A phenylalanine on one strand of a dirigent protein from Arachis offers its aromatic ring to an approaching partner. Around it, strands and loops present leucines, exposed backbone groups and a lysine. The partner here is a helical minibinder of 80 residues. Its structures and all effects on binding are computed, so they are plausible estimates rather than measurements.

Target sequence: MTPQKTLTLFFFLLLSFYTFTSSATIEAEPAFGNPIDQKLLGQDKEPTLSHFKFYWQDIVGGPNATSIPIVQPIPKFNTSSSFGLVRVIDNVLTIGPNLTSKVIGRAQGFYVSVSETELDLLMVESFVFYEGRYNGSTIDIVGRNVALNKVREIPVVGGSGVFRFAKGYAELRTLKFDAVSGDTLVQYDVFVSHR

Starting binder sequence: GKEEVLELLEELIQLLKEVGGQKAAQAATGLQQLYQKVKDDEEDDEQYEAYLADALQQLIKMIKDGNNEQAIKNIFLFLQ

In silico complex, binder last:
Amino acid sequence: MTPQKTLTLFFFLLLSFYTFTSSATIEAEPAFGNPIDQKLLGQDKEPTLSHFKFYWQDIVGGPNATSIPIVQPIPKFNTSSSFGLVRVIDNVLTIGPNLTSKVIGRAQGFYVSVSETELDLLMVESFVFYEGRYNGSTIDIVGRNVALNKVREIPVVGGSGVFRFAKGYAELRTLKFDAVSGDTLVQYDVFVSHR
Amino acid sequence: GKEEVLELLEELIQLLKEVGGQKAAQAATGLQQLYQKVKDDEEDDEQYEAYLADALQQLIKMIKDGNNEQAIKNIFLFLQ
């Protein structure tokens, strides 16, 4: 065997050994976090764009109230922005604007008066649905609501069940305020991209 | 319409000035902010304007009926 053929074989063996060891070290990842195939959890599917229209019933008055103040406004803001007010909610979602319409789910979470100077809410809501293929799945929103604006937009931050990895937004339109009870009717239009 | 909402806001603000006191003055300030927002709005929206007009008419009625304390409380709920 000529010296040049021996050296060439030696370099190929070194290169093969180097590539083998490099591949092995790449595969040694930390135990608690591992990449997975995107086909798992359906991430290779085309997204579906869905529109959910429902009526959010914020019942603040009377024995059946579902919207309850749990933190009072900071006193200096009590008769202005209501800064610091927190209300916990367990509001029905209905298919039509009347409270007697079919219940299709609930909005559960809270909202907060978050401006010292403006009438501005932070909404933190989970929509749980009772209907069809959506039964037991949730859409989650977190965002700002200047409630006296015509239309308010709140991002979808995620969901569960059929809405895992969901992206989207909600549009809010107030339809009615009952001045005696303080109850408020809001139309929600939620646009969700999900797989 | 927009003109009706602005007229109702002016009426409610004036009624609150006549009631007097710190809470009524703060409610009037909040309603003045809504007045300016509605006045500056370049786009008509009949559903939004009907909602505001209906709410304002109810609140005005409460004050005219002498339920001032409850009306002021519910103005703050309305403004939230």

At the start, binder helices 3 and 4 cover the target stretch from Thr174 to Val180, which includes that phenylalanine, Phe177. Helix 2, the following loop and the binder's Tyr48 meet the target loop from Leu148 to Lys150, while the binder's last residue lies by target Ser82. All mutations are in the binder, and each mutant is built on the running best and compared with it.

Asp41→Leu with Tyr48→Glu is predicted to bind much more weakly. Binder Asp41 originally forms a salt bridge with target Lys150, while Tyr48 rests against that lysine and hydrogen-bonds to the backbone of target Leu148. The mutant cannot be placed reliably, but losing both the salt bridge and the ring probably loosens its hold on this loop.

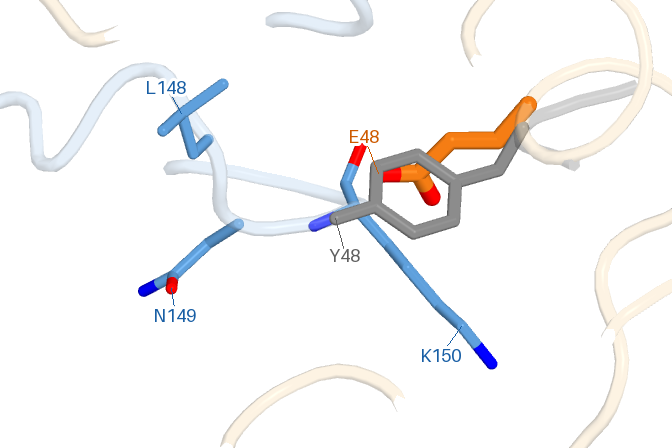
Tyr48→Glu, overlaid on the earlier pose near target Leu148, Asn149 and Lys150, with the old side chain gray, the new one orange and target residues blue. Throughout, dashed lines are the polar contacts of just the one model drawn; some don't hold up in repeat predictions, and the text doesn't count them.

Gly30→Leu with Leu77→Ile is computed to be favorable and becomes the running best. The new leucine on helix 2 reaches target Leu119, where glycine makes no lasting contact, and isoleucine keeps helix 4 against target Phe177. Added hydrophobic burial may explain the gain, though neither mutation is tested alone. Elsewhere, binder Asp45 gains a salt bridge to target Lys150, while binder Glu43 and Tyr48 lose their hydrogen bonds.

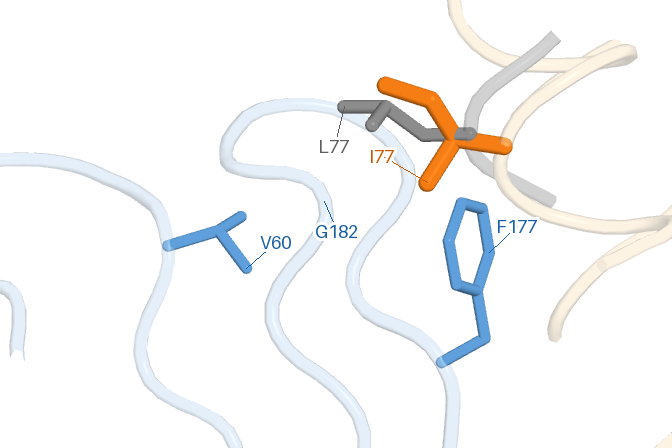
Leu77→Ile beside target Val60, Phe177 and Gly182.

For Tyr48→Ser with Leu79→Ile, predicted binding is far weaker. In the running best, the tyrosine lies against target Lys150 and the leucine, on helix 4, against target Leu119. No dependable complex emerges for the mutant, so either the lost ring or the altered branching could be responsible.

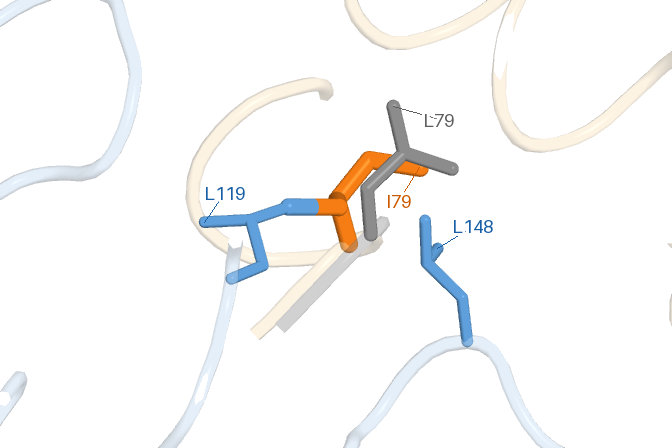
Leu79→Ile with target Leu119 and Leu148.

The mutant combining Asp44→Pro, Leu56→Ala and Gln80→Met is predicted to bind more tightly, and all three mutations are kept. The terminal glutamine only grazes the target, whereas methionine settles against target Leu85 and Leu121. A flexible nonpolar chain plausibly suits these leucines better than an amide. Binder positions 44 and 56 make no persistent contact before or after, but could contribute through the fold.

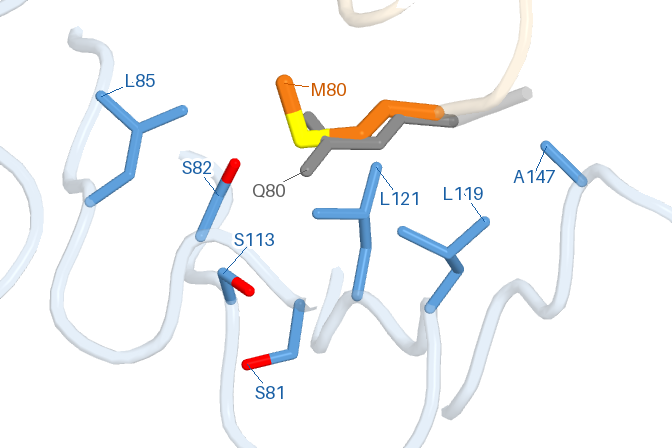
Gln80→Met among target Ser82, Leu85, Leu119, Leu121 and their neighbors.

Leu9→Met, Gln14→Glu and Glu43→Asp together leave predicted binding about the same, and the running best stands. The helix 1 positions stay clear of the target. In the loop, Asp43 makes a backbone hydrogen bond to target Lys150, which the glutamate only brushes, but no net benefit follows.

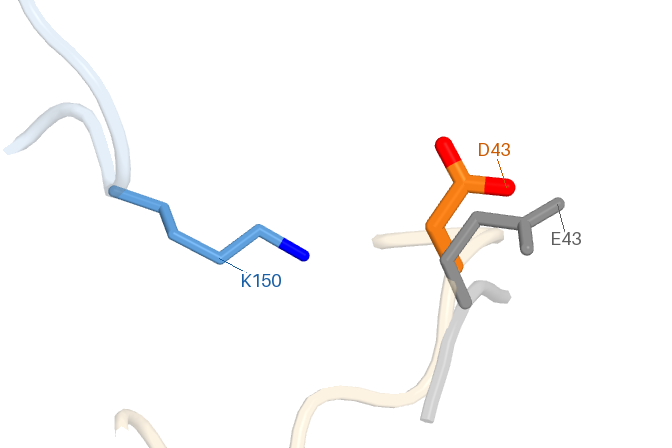
Glu43→Asp next to target Lys150.

Combining Lys37→Trp, Asn74→Leu and Leu79→Phe is computed to be strongly unfavorable. Beforehand, binder Lys37 hydrogen-bonds to target Asn149, Asn74 to the target backbone at Ala179 and Val180, and Leu79 touches target Leu148. The mutant's placement is uncertain. Leucine cannot replace the amide's hydrogen bonds, and the larger rings may crowd the site.

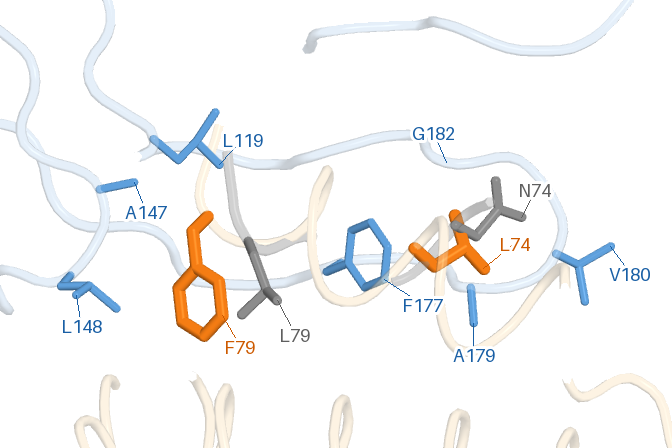
Asn74→Leu and Leu79→Phe near target Leu148, Phe177, Ala179 and Val180.

With Asn74→Tyr, Phe78→Arg and Met80→Tyr, the design is predicted to bind far more weakly. Binder Tyr74 retains the hydrogen bond to target Ala179 but not to Val180, and Tyr80 leaves target Leu85 and Leu121 for Ala147. Binder Arg78 stays on target Phe177 and gains polar partners, including a salt bridge to target Asp58, but approaches the like charge of target Arg87. Binder residues 55, 59 and 77 also lose their packing, which suggests that the new polar contacts do not repay the disruption.

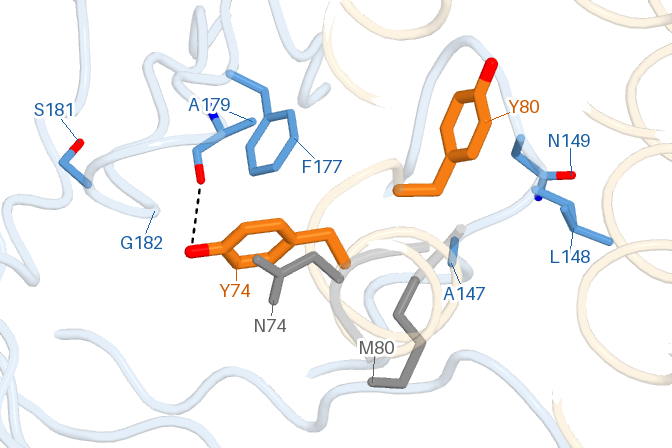
Met80→Tyr and Asn74→Tyr near target Ala147, Phe177, Ala179 and Gly182, with the old binder overlaid on the new pose.

Tyr48→Gln, Tyr51→Phe and Leu79→Asp are together computed to be highly unfavorable. The original residues lie against target Lys150, the Thr174 to Lys176 strand and Leu148, respectively. Without a trustworthy pose for the mutant the cause stays open, although removing a ring and placing a carboxylate beside a leucine are both likely costs.

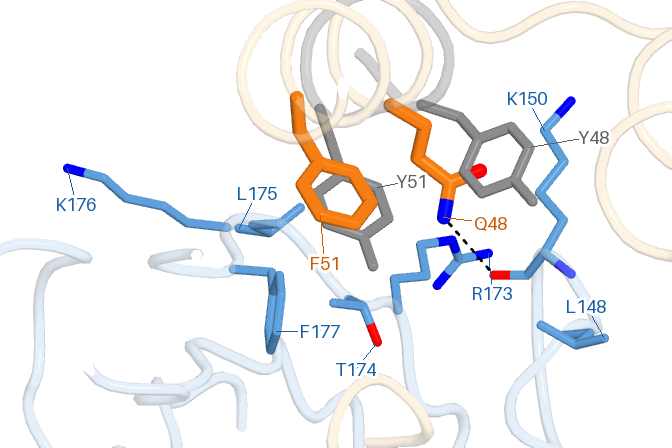
Tyr51→Phe and Tyr48→Gln by target Leu148, Lys150 and Arg173 through Phe177.

Glu43→Arg makes little difference to predicted binding and is not kept. Either loop residue merely skims target Lys150, which may be why even a charge reversal is tolerated.

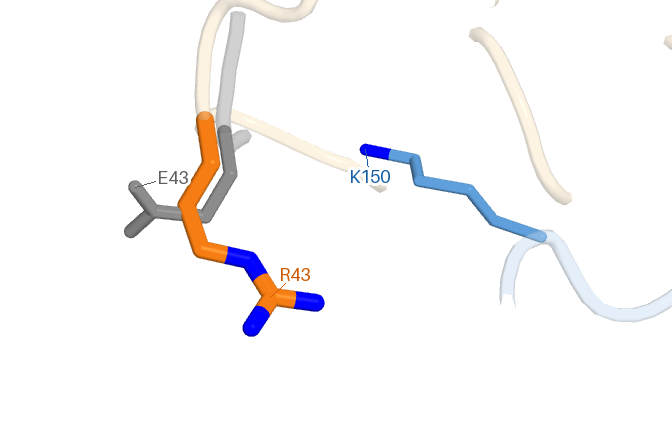
Glu43→Arg alongside target Lys150.

The mutant bearing Lys37→Arg, Tyr51→Gln and Phe76→Leu is predicted to bind much more weakly. Arginine preserves the contacts with target Leu148 and Asn149, and leucine still meets target Thr79. Glutamine on helix 3 touches target Thr174 and Leu175 but no longer Lys176. Reduced coverage of the strand is a possible cause, though such similar contacts hardly explain so large a loss.

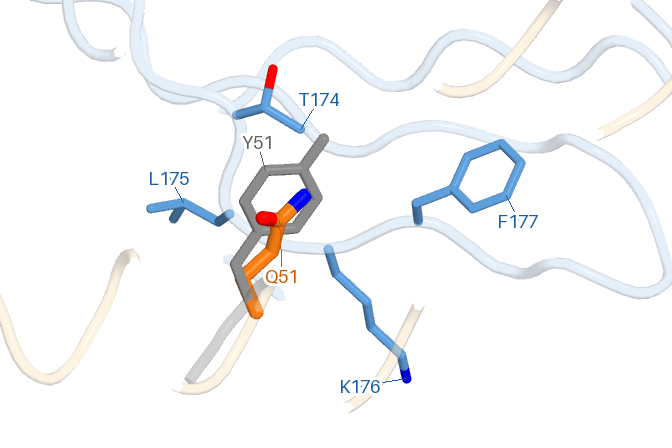
Tyr51→Gln over target Thr174, Leu175, Lys176 and Phe177.

Ile77→Val with Met80→Ile is computed to be very unfavorable. Valine, like the isoleucine it replaces, contacts target Phe177 and Gly182. Binder Ile80 keeps target Leu121 and adds a backbone hydrogen bond to target Arg152, but gives up Leu85. The shorter side chains may fill their spaces less well, and their effects cannot be separated.

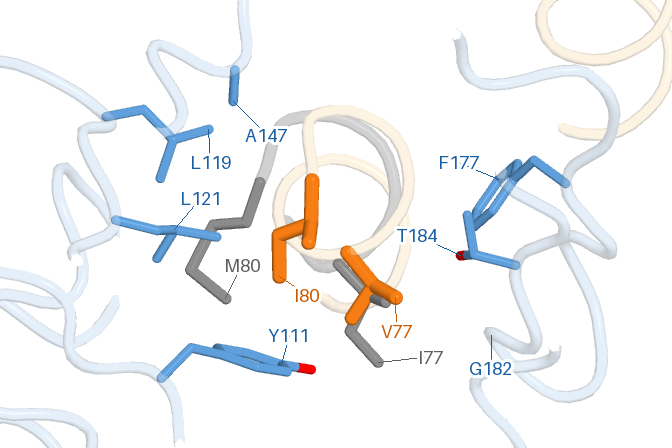
Met80→Ile and Ile77→Val near target Leu119, Leu121, Phe177 and Gly182.

Leu59→Phe is predicted to bind more tightly and is carried forward. From helix 3, leucine reaches only target Ala179, whereas phenylalanine also meets Phe177, so aromatic packing is a likely source of the gain. Other contacts shift too. Binder Tyr48 regains its hydrogen bond to target Leu148, Leu30 moves from target Leu119 to Ser80, and binder Ala55 draws back from Phe177.

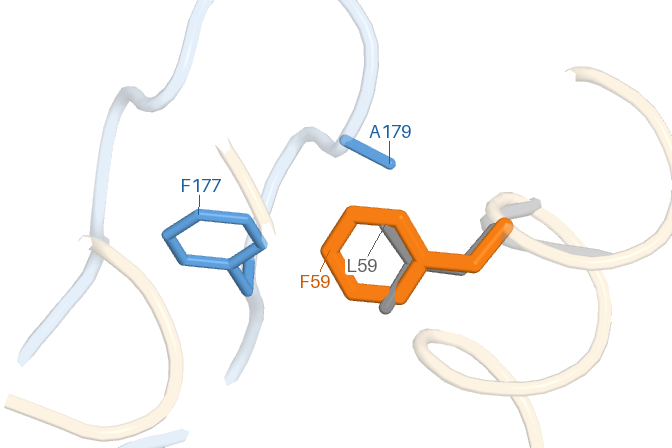
Leu59→Phe with target Phe177 and Ala179.

Tyr48→Thr, on its own, is computed to be strongly unfavorable. Threonine still touches target Lys150 but loses the hydrogen bond to the Leu148 backbone, and binder Asp45 stops packing against the lysine. Since an earlier running best manages without that hydrogen bond, the ring's size and reach probably matter as well.

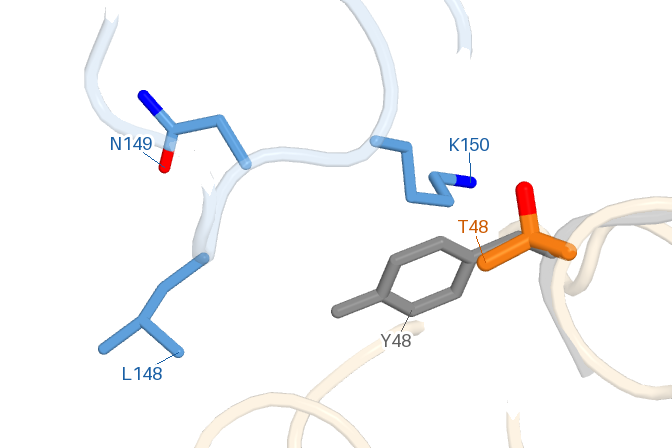
Tyr48→Thr beside target Leu148, Asn149 and Lys150.

Predicted binding is essentially unchanged by Lys23→Arg, so lysine stays. Arginine on helix 2 makes fuller contact with target Thr79, apparently too peripheral a gain to matter.

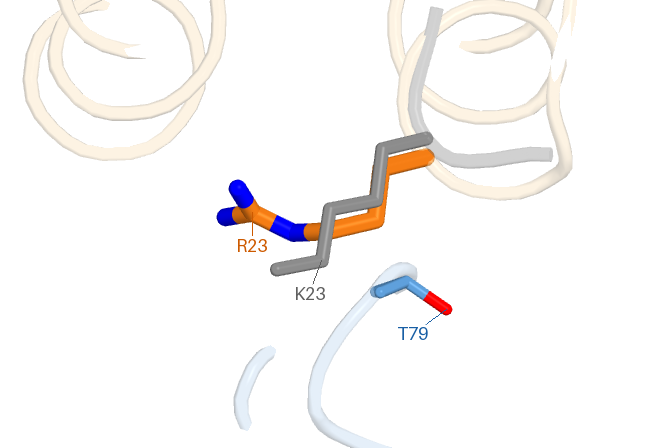
Lys23→Arg near target Thr79.

Glu42→Pro with Met80→Leu is computed to be roughly neutral and is not adopted. Binder loop position 42 has no steady partner either way. Methionine here rests on target Leu85 and leucine on target Leu119, so one hydrophobic contact seems to substitute for another.

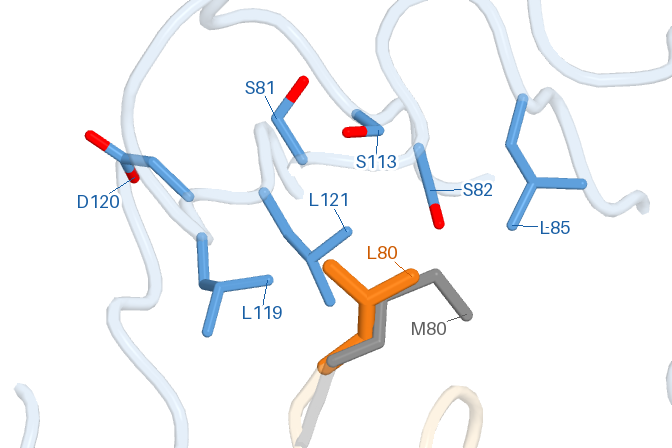
Met80→Leu amid target residues including Leu85, Leu119 and Leu121.

Lys37→Ala, Ala55→Ile and Phe78→Tyr give a mutant predicted to bind far more weakly. Alanine forfeits the lysine's hydrogen bond and packing with target Asn149. Isoleucine adds contact with target Phe177 and Ala179, and tyrosine remains against Phe177. Binder Glu43 and Tyr48 also lose their hydrogen bonds, suggesting that a looser grip on the target loop outweighs the extra packing.

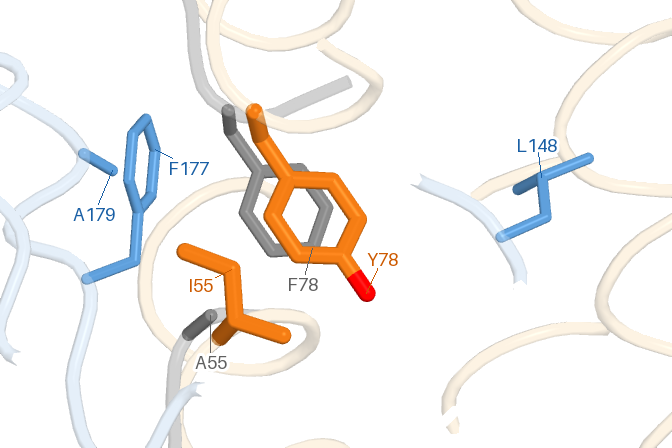
Phe78→Tyr and Ala55→Ile by target Leu148, Phe177 and Ala179.

The best design overall carries Gly30→Leu, Asp44→Pro, Leu56→Ala, Leu59→Phe, Leu77→Ile and Gln80→Met. It is predicted to bind much more tightly than the start, with a confidently modelled interface.

Final binder sequence: GKEEVLELLEELIQLLKEVGGQKAAQAATLLQQLYQKVKDDEEPDEQYEAYLADAAQQFIKMIKDGNNEQAIKNIFIFLM

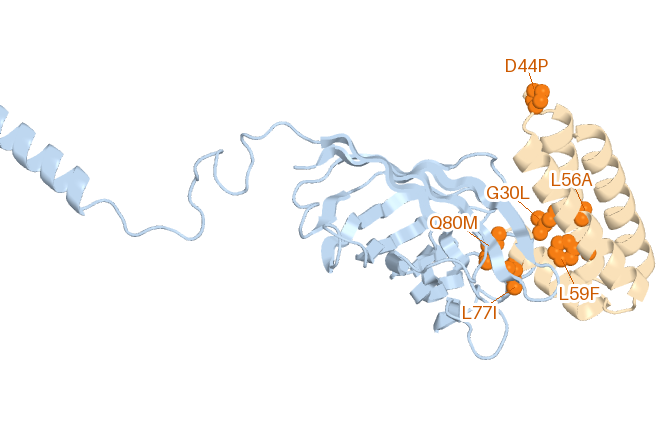
The final complex, with the target pale blue, the binder pale orange and side chains that differ from the start as orange spheres.

For this target, the predictions favor hydrophobic packing around its Phe177, supplied by binder Phe59, Ile77 and Phe78. Beside these, the amides of binder Gln58 and Asn74 hydrogen-bond to the target backbone, and Tyr51 covers the neighboring strand residues. They also favor leucine at binder position 30 and methionine or leucine at position 80, facing the target's leucine patch, although that evidence comes from combined mutations.

At the target loop from Leu148 to Lys150, the clearest predicted preference is for binder Tyr48, accompanied by Lys37, Asp41 and Leu79. Binder positions 23 and 43 tolerate the changes tried. The predictions argue against shrinking Tyr48 and, less directly, against replacing Lys37, Asn74 or Leu79, removing the ring at 51, placing charge at 78 or 79, or putting isoleucine or tyrosine at 80.